Replacements in a minibinder against UPF0102 protein KJ742_01485

The target is UPF0102 protein KJ742_01485 from a Patescibacteria bacterium.

Target sequence: MKKEIGKKGEEMAIDYLKKNGYEILDTNYQKREGEIDLIAYDPVSDEIVFIEVKTRRSQAYGYPEEAVDQDKVEKIMTVGRTWLEEKDKVDVFWRIDIIAIELNYTPPKIEQFKNITT

Starting binder sequence: LSAEQQIELAVQASAKAEAEKIVDVAKEKLGLSDEQLQKLRHKLQRAFLRAARKAVKEFMESQ

Every structure and effect described here is a computed prediction, not a measurement.

Trial 1. Binder Arg53, in helix 2, is changed to Met. The arginine hydrogen bonds to the backbone of target Val90 and Val92. The calculation shows no clear preference, and the starting design remains the running best. Met53 gives up both bonds and rests against target Asp91. Among other shifts, binder Lys57 pairs with Asp91 while binder Arg46 loses that salt bridge, so gains and losses may cancel.

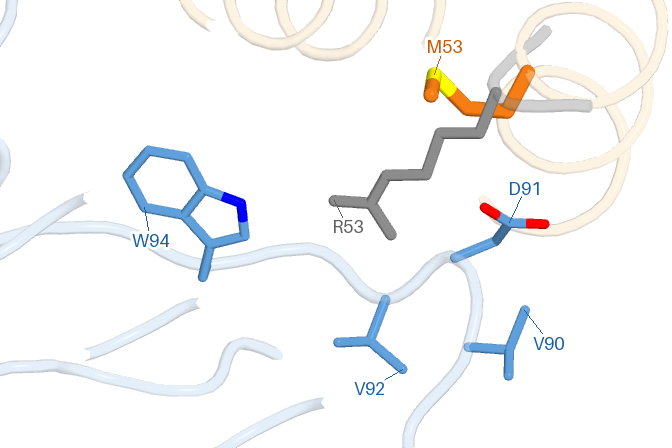
Arg53 to Met near target Val90, Asp91 and Val92, with the old side chain gray, the new one orange and target residues blue. Each close-up shows one of several predicted models, with close polar atoms joined by dashes; a bond that most other predictions lack is treated as absent in the text.

Trial 2. Binder Glu8 to Tyr alters a helix 1 residue that touches target Trp94 and hydrogen bonds to it. The replacement is predicted to destabilize the complex and is dropped. Tyr8 still lies against Trp94 but bonds to the backbone of target Val92 instead. Binder Gln5, Arg46 and Arg53 each lose a polar contact, though Arg53 gains a salt bridge, suggesting that the tyrosine unsettles the wider network.

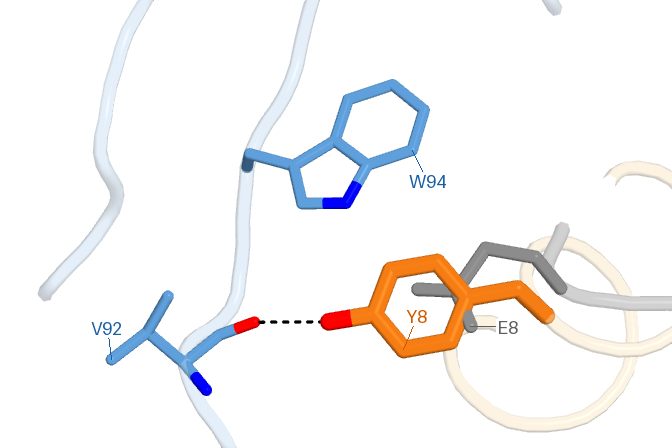
Glu8 to Tyr, with target Val92 and Trp94.

Trial 3. Two replacements are made in binder helix 2, Gln38 to Lys and His42 to Ile. Gln38 only grazes target Val44, and His42 sits against target Asp46. Predicted stability is essentially unchanged, and neither is kept. Lys38 and Ile42 repeat the old contacts, which probably leaves little to distinguish the designs.

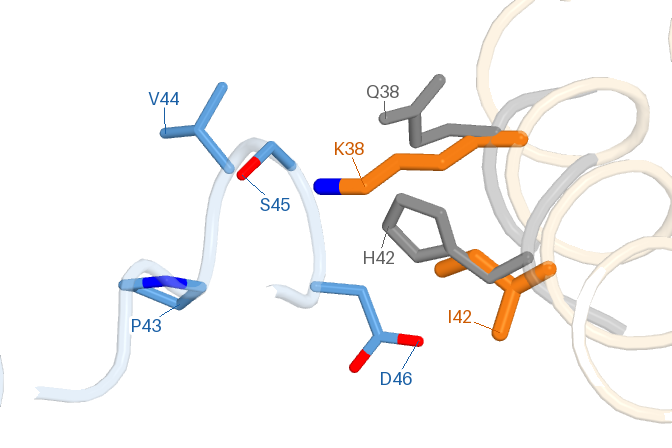
Gln38 to Lys and His42 to Ile, with target Pro43, Val44, Ser45 and Asp46.

Trial 4. Binder Glu8 to Trp is combined with Arg46 to Lys. Glu8 bonds to target Trp94, while Arg46, in helix 2, forms salt bridges with target Asp46 and Asp91. The pair is neither favored nor disfavored by the calculation, so the running best stands. Trp8 loses the hydrogen bond but spreads across target Met77, Arg81, Leu84 and Trp94. Lys46 keeps the Asp46 bridge and bonds to the Asp91 backbone. Added packing may offset lost polar contacts, but the two effects cannot be separated.

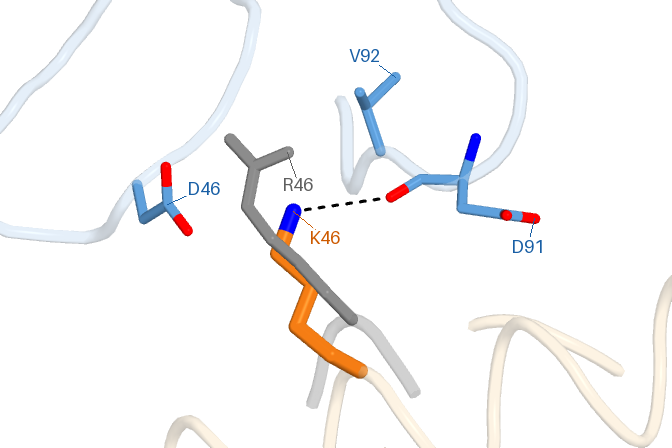
Arg46 to Lys, with target Asp46, Asp91 and Val92.

Trial 5. The binder receives Gln12 to Tyr in helix 1 and Leu49 to Arg in helix 2. Gln12 touches target Phe93 and Trp94 and bonds to the Trp94 backbone; Leu49 lies against target Asp91, Val92 and Phe93. Together the replacements are predicted to destabilize the complex severely, and both are discarded. No reliable binding pose emerges, so new contacts cannot be assigned. A bulky ring or a charge may fit poorly around Phe93, but either replacement could be responsible.

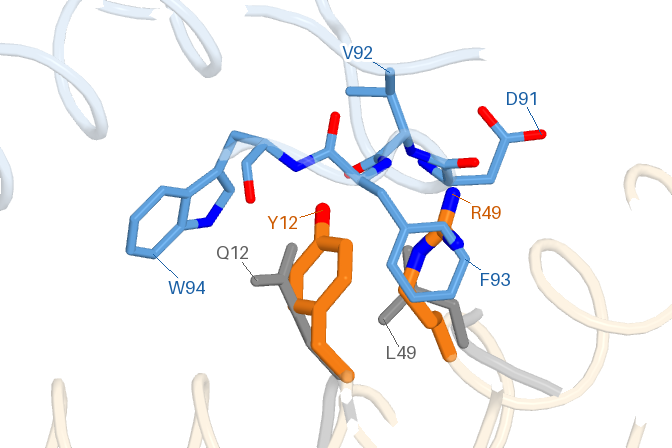
Gln12 to Tyr and Leu49 to Arg, laid onto the earlier design's pose beside target Asp91, Val92, Phe93 and Trp94.

Trial 6. Binder Leu9, which sits in helix 1 against target Met77, Trp94 and Thr117, becomes Tyr. The calculation strongly disfavors this replacement, and Leu9 stays. Tyr9 is left with only a glancing contact to Thr117. The site probably suits a compact hydrophobic side chain and cannot accommodate a longer, rigid ring.

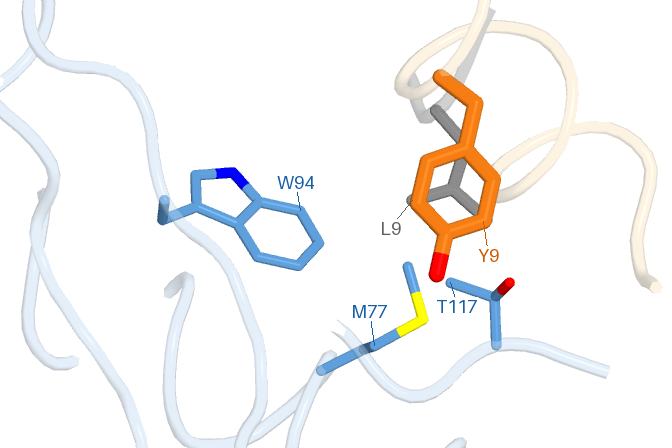
Leu9 to Tyr, with target Met77, Trp94 and Thr117.

Trial 7. Binder Leu1 to His is paired with Arg46 to Phe. Leu1, at the N terminus, touches target Glu74 and Met77 and makes a backbone hydrogen bond to Glu74; Arg46 bridges target Asp46 and Asp91. The predicted effect is negligible, and the pair is not carried forward. His1 preserves the leucine's contacts. Phe46 lies across both aspartates and target Val92 and Phe93, while binder His42 gains a bond to Asp46. These gains may make up for the missing salt bridges.

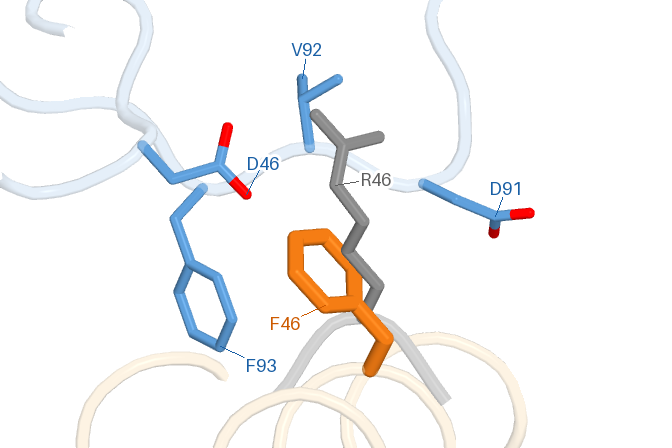
Arg46 to Phe, with target Asp46, Asp91, Val92 and Phe93.

Trial 8. Binder Arg46 to Glu reverses the charge of the residue paired with target Asp46 and Asp91. The complex is predicted to be about as stable as before, and Arg46 is retained. Glu46 touches Asp91, bringing like charges close, and binder His42 loses contact with Asp46. The contacts do not explain this tolerance, which suggests that the salt bridges contribute little net stability in this design.

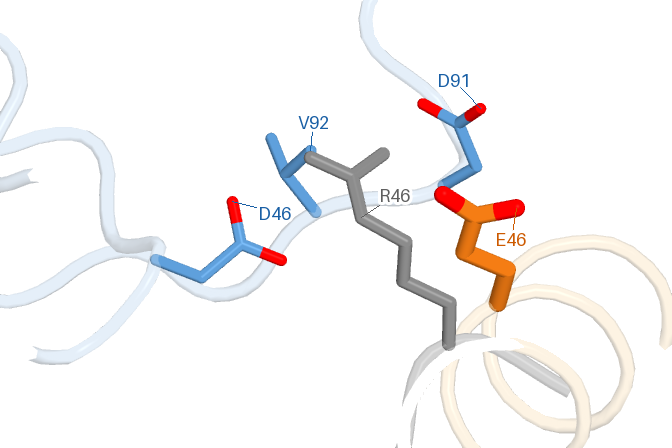
Arg46 to Glu, with target Asp46, Asp91 and Val92.

Trial 9. Binder His42, resting against target Asp46, is changed to Arg. This replacement is predicted to stabilize the complex, and the variant becomes the running best. Arg42 keeps the Asp46 contact and adds a hydrogen bond to the backbone of target Pro43. Its reach and its positive charge near an aspartate may both help, since histidine and isoleucine are shorter and largely or wholly uncharged.

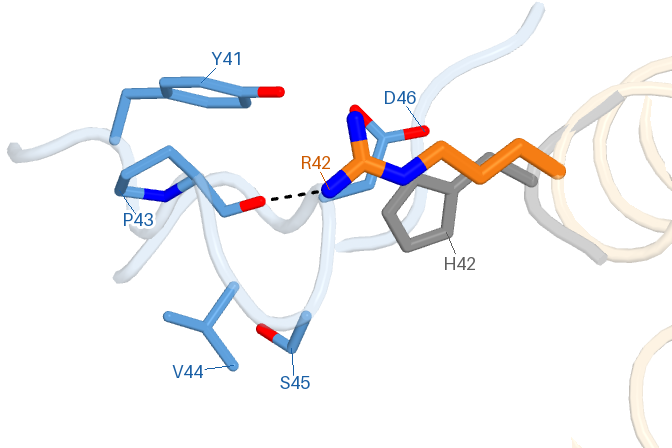
His42 to Arg, with target Tyr41, Pro43, Val44 and Asp46.

Trial 10. In binder helix 2, Arg42 to Lys is made together with Gln45 to Arg. Arg42 contacts target Pro43 and Asp46, and Gln45 lies against target Phe93. The calculation favors the pair, and both enter the running best. Lys42 still touches Asp46 but lacks the Pro43 bond, so that bond appears dispensable. Arg45 stays on Phe93, where its positive charge could interact with the aromatic ring. This trial alone cannot credit either replacement.

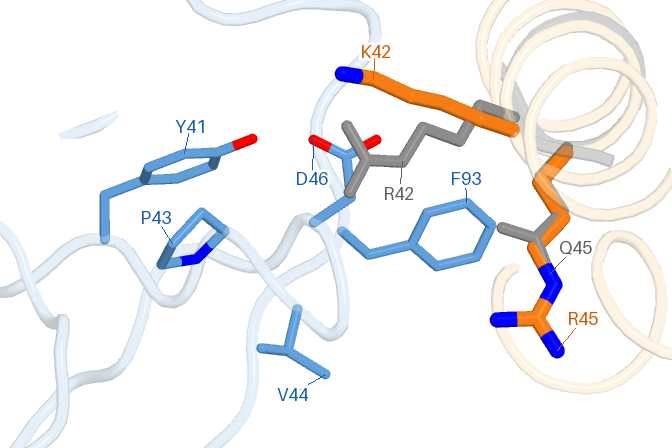
Arg42 to Lys and Gln45 to Arg, with target Pro43, Asp46 and Phe93.

Trial 11. Binder Lys16 to Arg changes a helix 1 residue that forms a salt bridge with target Glu47 and touches target Phe93. The replacement is disfavored by the calculation and set aside. Arg16 makes the same contacts, so they do not account for the loss. The slimmer tip of lysine may simply fit this space better.

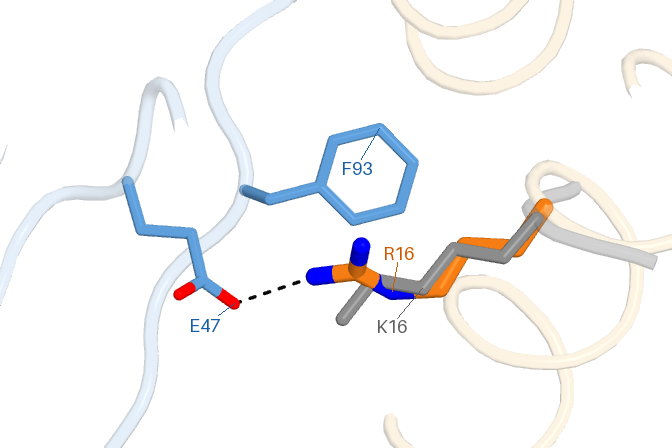
Lys16 to Arg, with target Glu47 and Phe93.

Trial 12. Binder Glu4, a helix 1 residue with no persistent target contact, becomes Leu. Predicted stability hardly moves, and Glu4 is kept. Leu4 also fails to engage the target, and the only addition is a contact between binder Arg50 and target Val90. Position 4 probably lies too far toward the edge for a hydrophobic side chain to help.

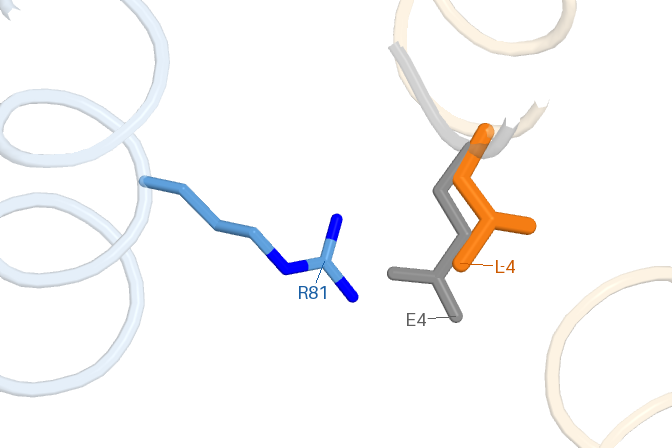
Glu4 to Leu, with target Arg81.

Trial 13. Binder Glu4 to Gln is tried with Gln38 to Leu. Neither old residue has a lasting contact with the target in the running best. The calculation is indifferent to the pair, and neither is adopted. Gln4 hydrogen bonds to target Arg81, while Leu38 remains uninvolved. A bond at the rim competes with water, which may be why it brings no evident gain.

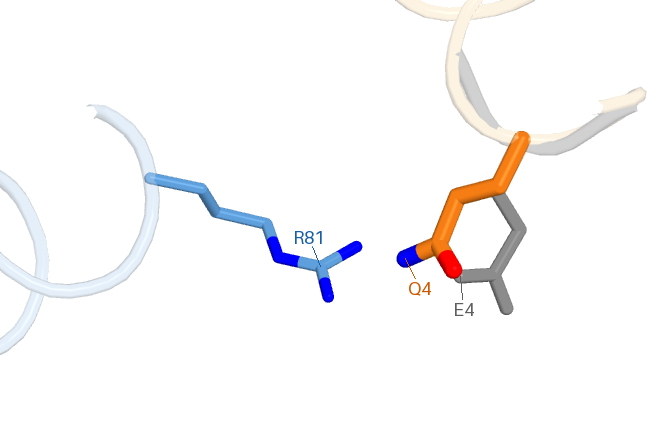
Glu4 to Gln, with target Arg81.

Trial 14. Binder Arg45, lying against target Phe93, is changed to Met. A less stable complex is predicted, so the running best keeps Arg45. Met45 also touches Phe93, which suggests that nonpolar contact is not all the arginine supplies. Its charge or its flat guanidinium group may suit the ring and the acidic surface nearby.

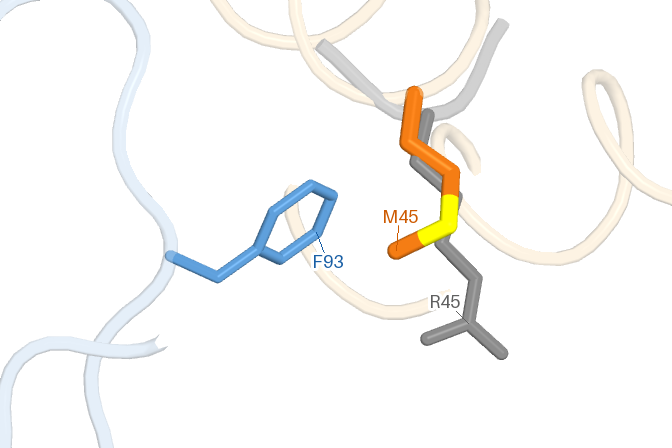
Arg45 to Met, with target Phe93.

Trial 15. Binder Arg50 to His alters a helix 2 residue that rests on target Asp91 and forms a salt bridge with it. The replacement is neutral in the calculation and is not retained. His50 still touches Asp91 and now hydrogen bonds to it, while binder Arg46 loses its bridge to the same residue. Asp91 seems to accept several arrangements of polar partners.

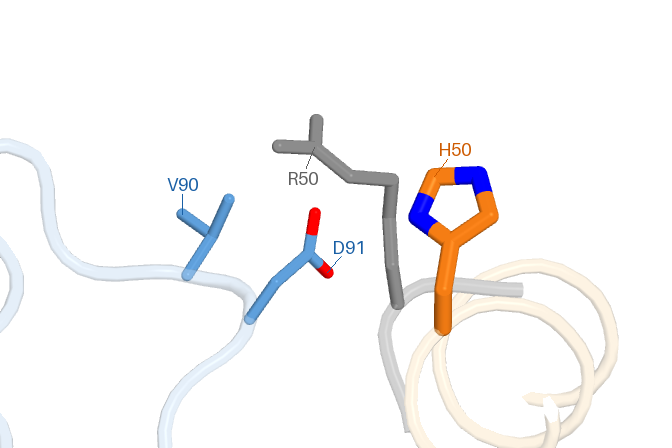
Arg50 to His, with target Val90 and Asp91.

Trial 16. Binder Val23 to Ile is combined with Arg45 to Gln, which restores the starting residue at that position. Val23, in helix 1, has no steady contact with the target, and Arg45 touches target Phe93. The pair is predicted to destabilize the complex and is dropped. Ile23 stays out of the interface, and Gln45 keeps the Phe93 contact. With trials 10 and 14, this points to a preference for Arg45, although an effect of Ile23 cannot be excluded.

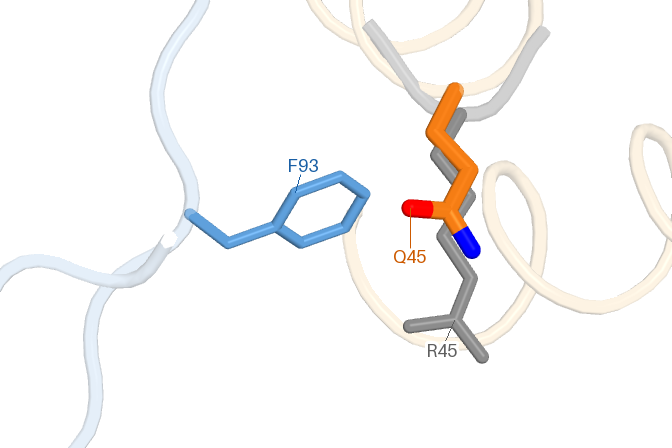
Arg45 to Gln, with target Phe93.

Trial 17. Binder Leu1 becomes Met. The leucine touches target Glu74 and Met77 and has a backbone hydrogen bond to Glu74. The calculation favors the replacement, and Met1 joins the running best. It keeps the hydrogen bond and the Met77 contact but no longer packs against Glu74. No new contact explains the gain; possibly the flexible, unbranched side chain settles more comfortably on Met77.

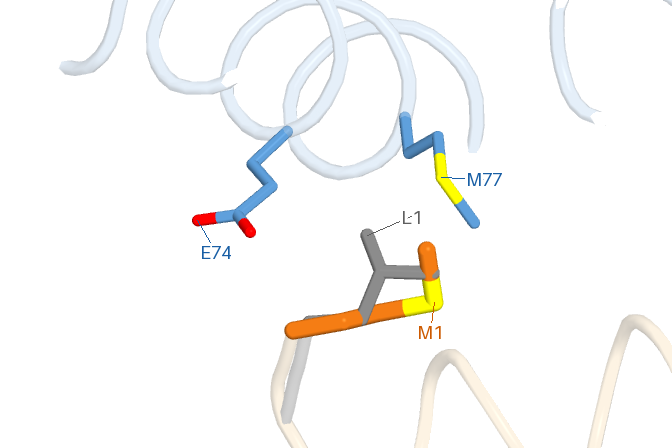
Leu1 to Met, with target Glu74 and Met77.

Trial 18. Binder Ile7 to Phe changes a helix 1 residue that makes no regular contact with the target. It is predicted to destabilize the complex, and Ile7 stays. Phe7 does not engage the target either, yet binder Arg46 loses its salt bridge to target Asp91 and binder Leu49 loses contact with that residue. The effect is presumably indirect, perhaps a shift in how the binder's helices sit.

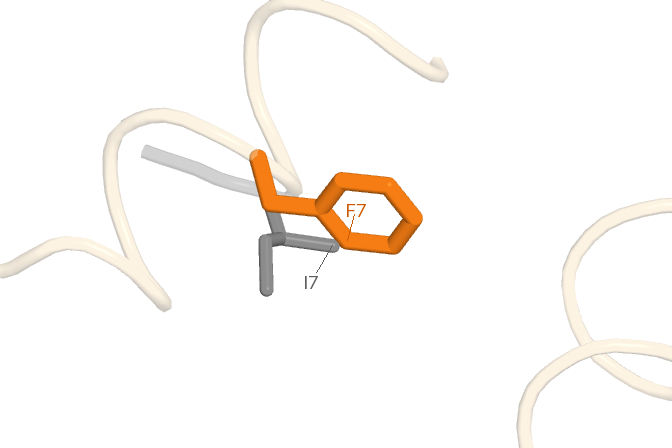
Close-up of Ile7 to Phe, with no target residue near enough to be drawn.

Trial 19. Binder Arg46 to Lys is made on its own. The arginine bridges target Asp46 and Asp91 and also packs against Asp91. This replacement is disfavored by the calculation, leaving the running best unchanged. Lys46 holds only the Asp46 bridge. Losing touch with Asp91 may matter more than charge, since the tolerated variants in trials 4, 7 and 8 all keep some contact with it. Those trials use the starting design, however, so the comparison is uncertain.

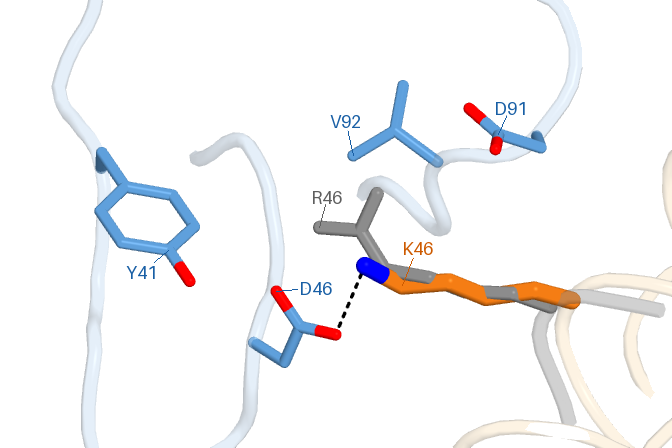
Arg46 to Lys, with target Tyr41, Asp46, Asp91 and Val92.

The best design overall comes from trial 17 and differs from the start by Leu1 to Met, His42 to Lys and Gln45 to Arg. Its interface is modelled with confidence, and it is predicted to form a far more stable complex than the starting design.

Final binder sequence: MSAEQQIELAVQASAKAEAEKIVDVAKEKLGLSDEQLQKLRKKLRRAFLRAARKAVKEFMESQ

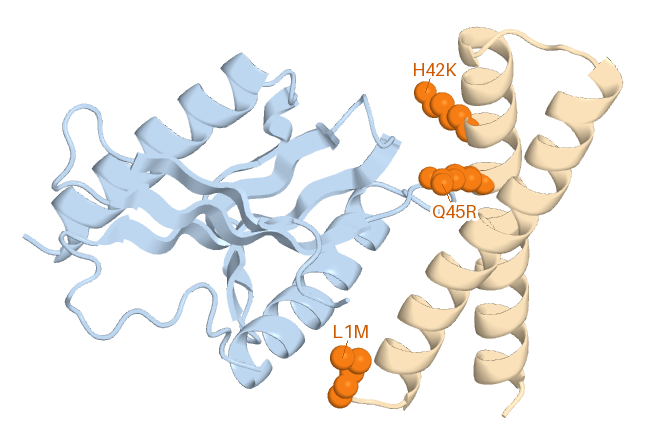
The whole final complex, with the target pale blue, the binder pale orange and the side chains that differ from the start as orange spheres.

The predictions favor a binder that covers target Met77, Phe93 and Trp94 with closely fitting side chains. On the Met77 and Trp94 side, they prefer flexible Met at binder position 1 and compact, hydrophobic Leu at 9. Binder Gln5 supplies hydrogen bonds to target Glu74 and Thr78, and Glu8 and Gln12 bond to Trp94. Target Phe93 is surrounded by binder Gln12, Ala15, Lys16, Arg45 and Leu49. Here the calculation prefers Arg at 45, and Lys at 16, which also pairs with target Glu47.

Near target Asp46, the predictions favor a long, positive side chain at binder position 42. Arg is the safest choice at 46, although keeping contact with target Asp91 may count for more than charge. Binder positions 4, 38, 50 and 53 appear tolerant of the replacements tried, and an extra polar contact at the rim does not ensure a predicted gain.

The replacements the predictions most strongly advise against are Tyr at binder position 9 and the combination of Tyr12 with Arg49. They also disfavor Phe7, Tyr8, Arg16, Met45 and, in the final design, Lys46, so even an exchange that keeps the charge or lies outside the interface can carry a computed cost.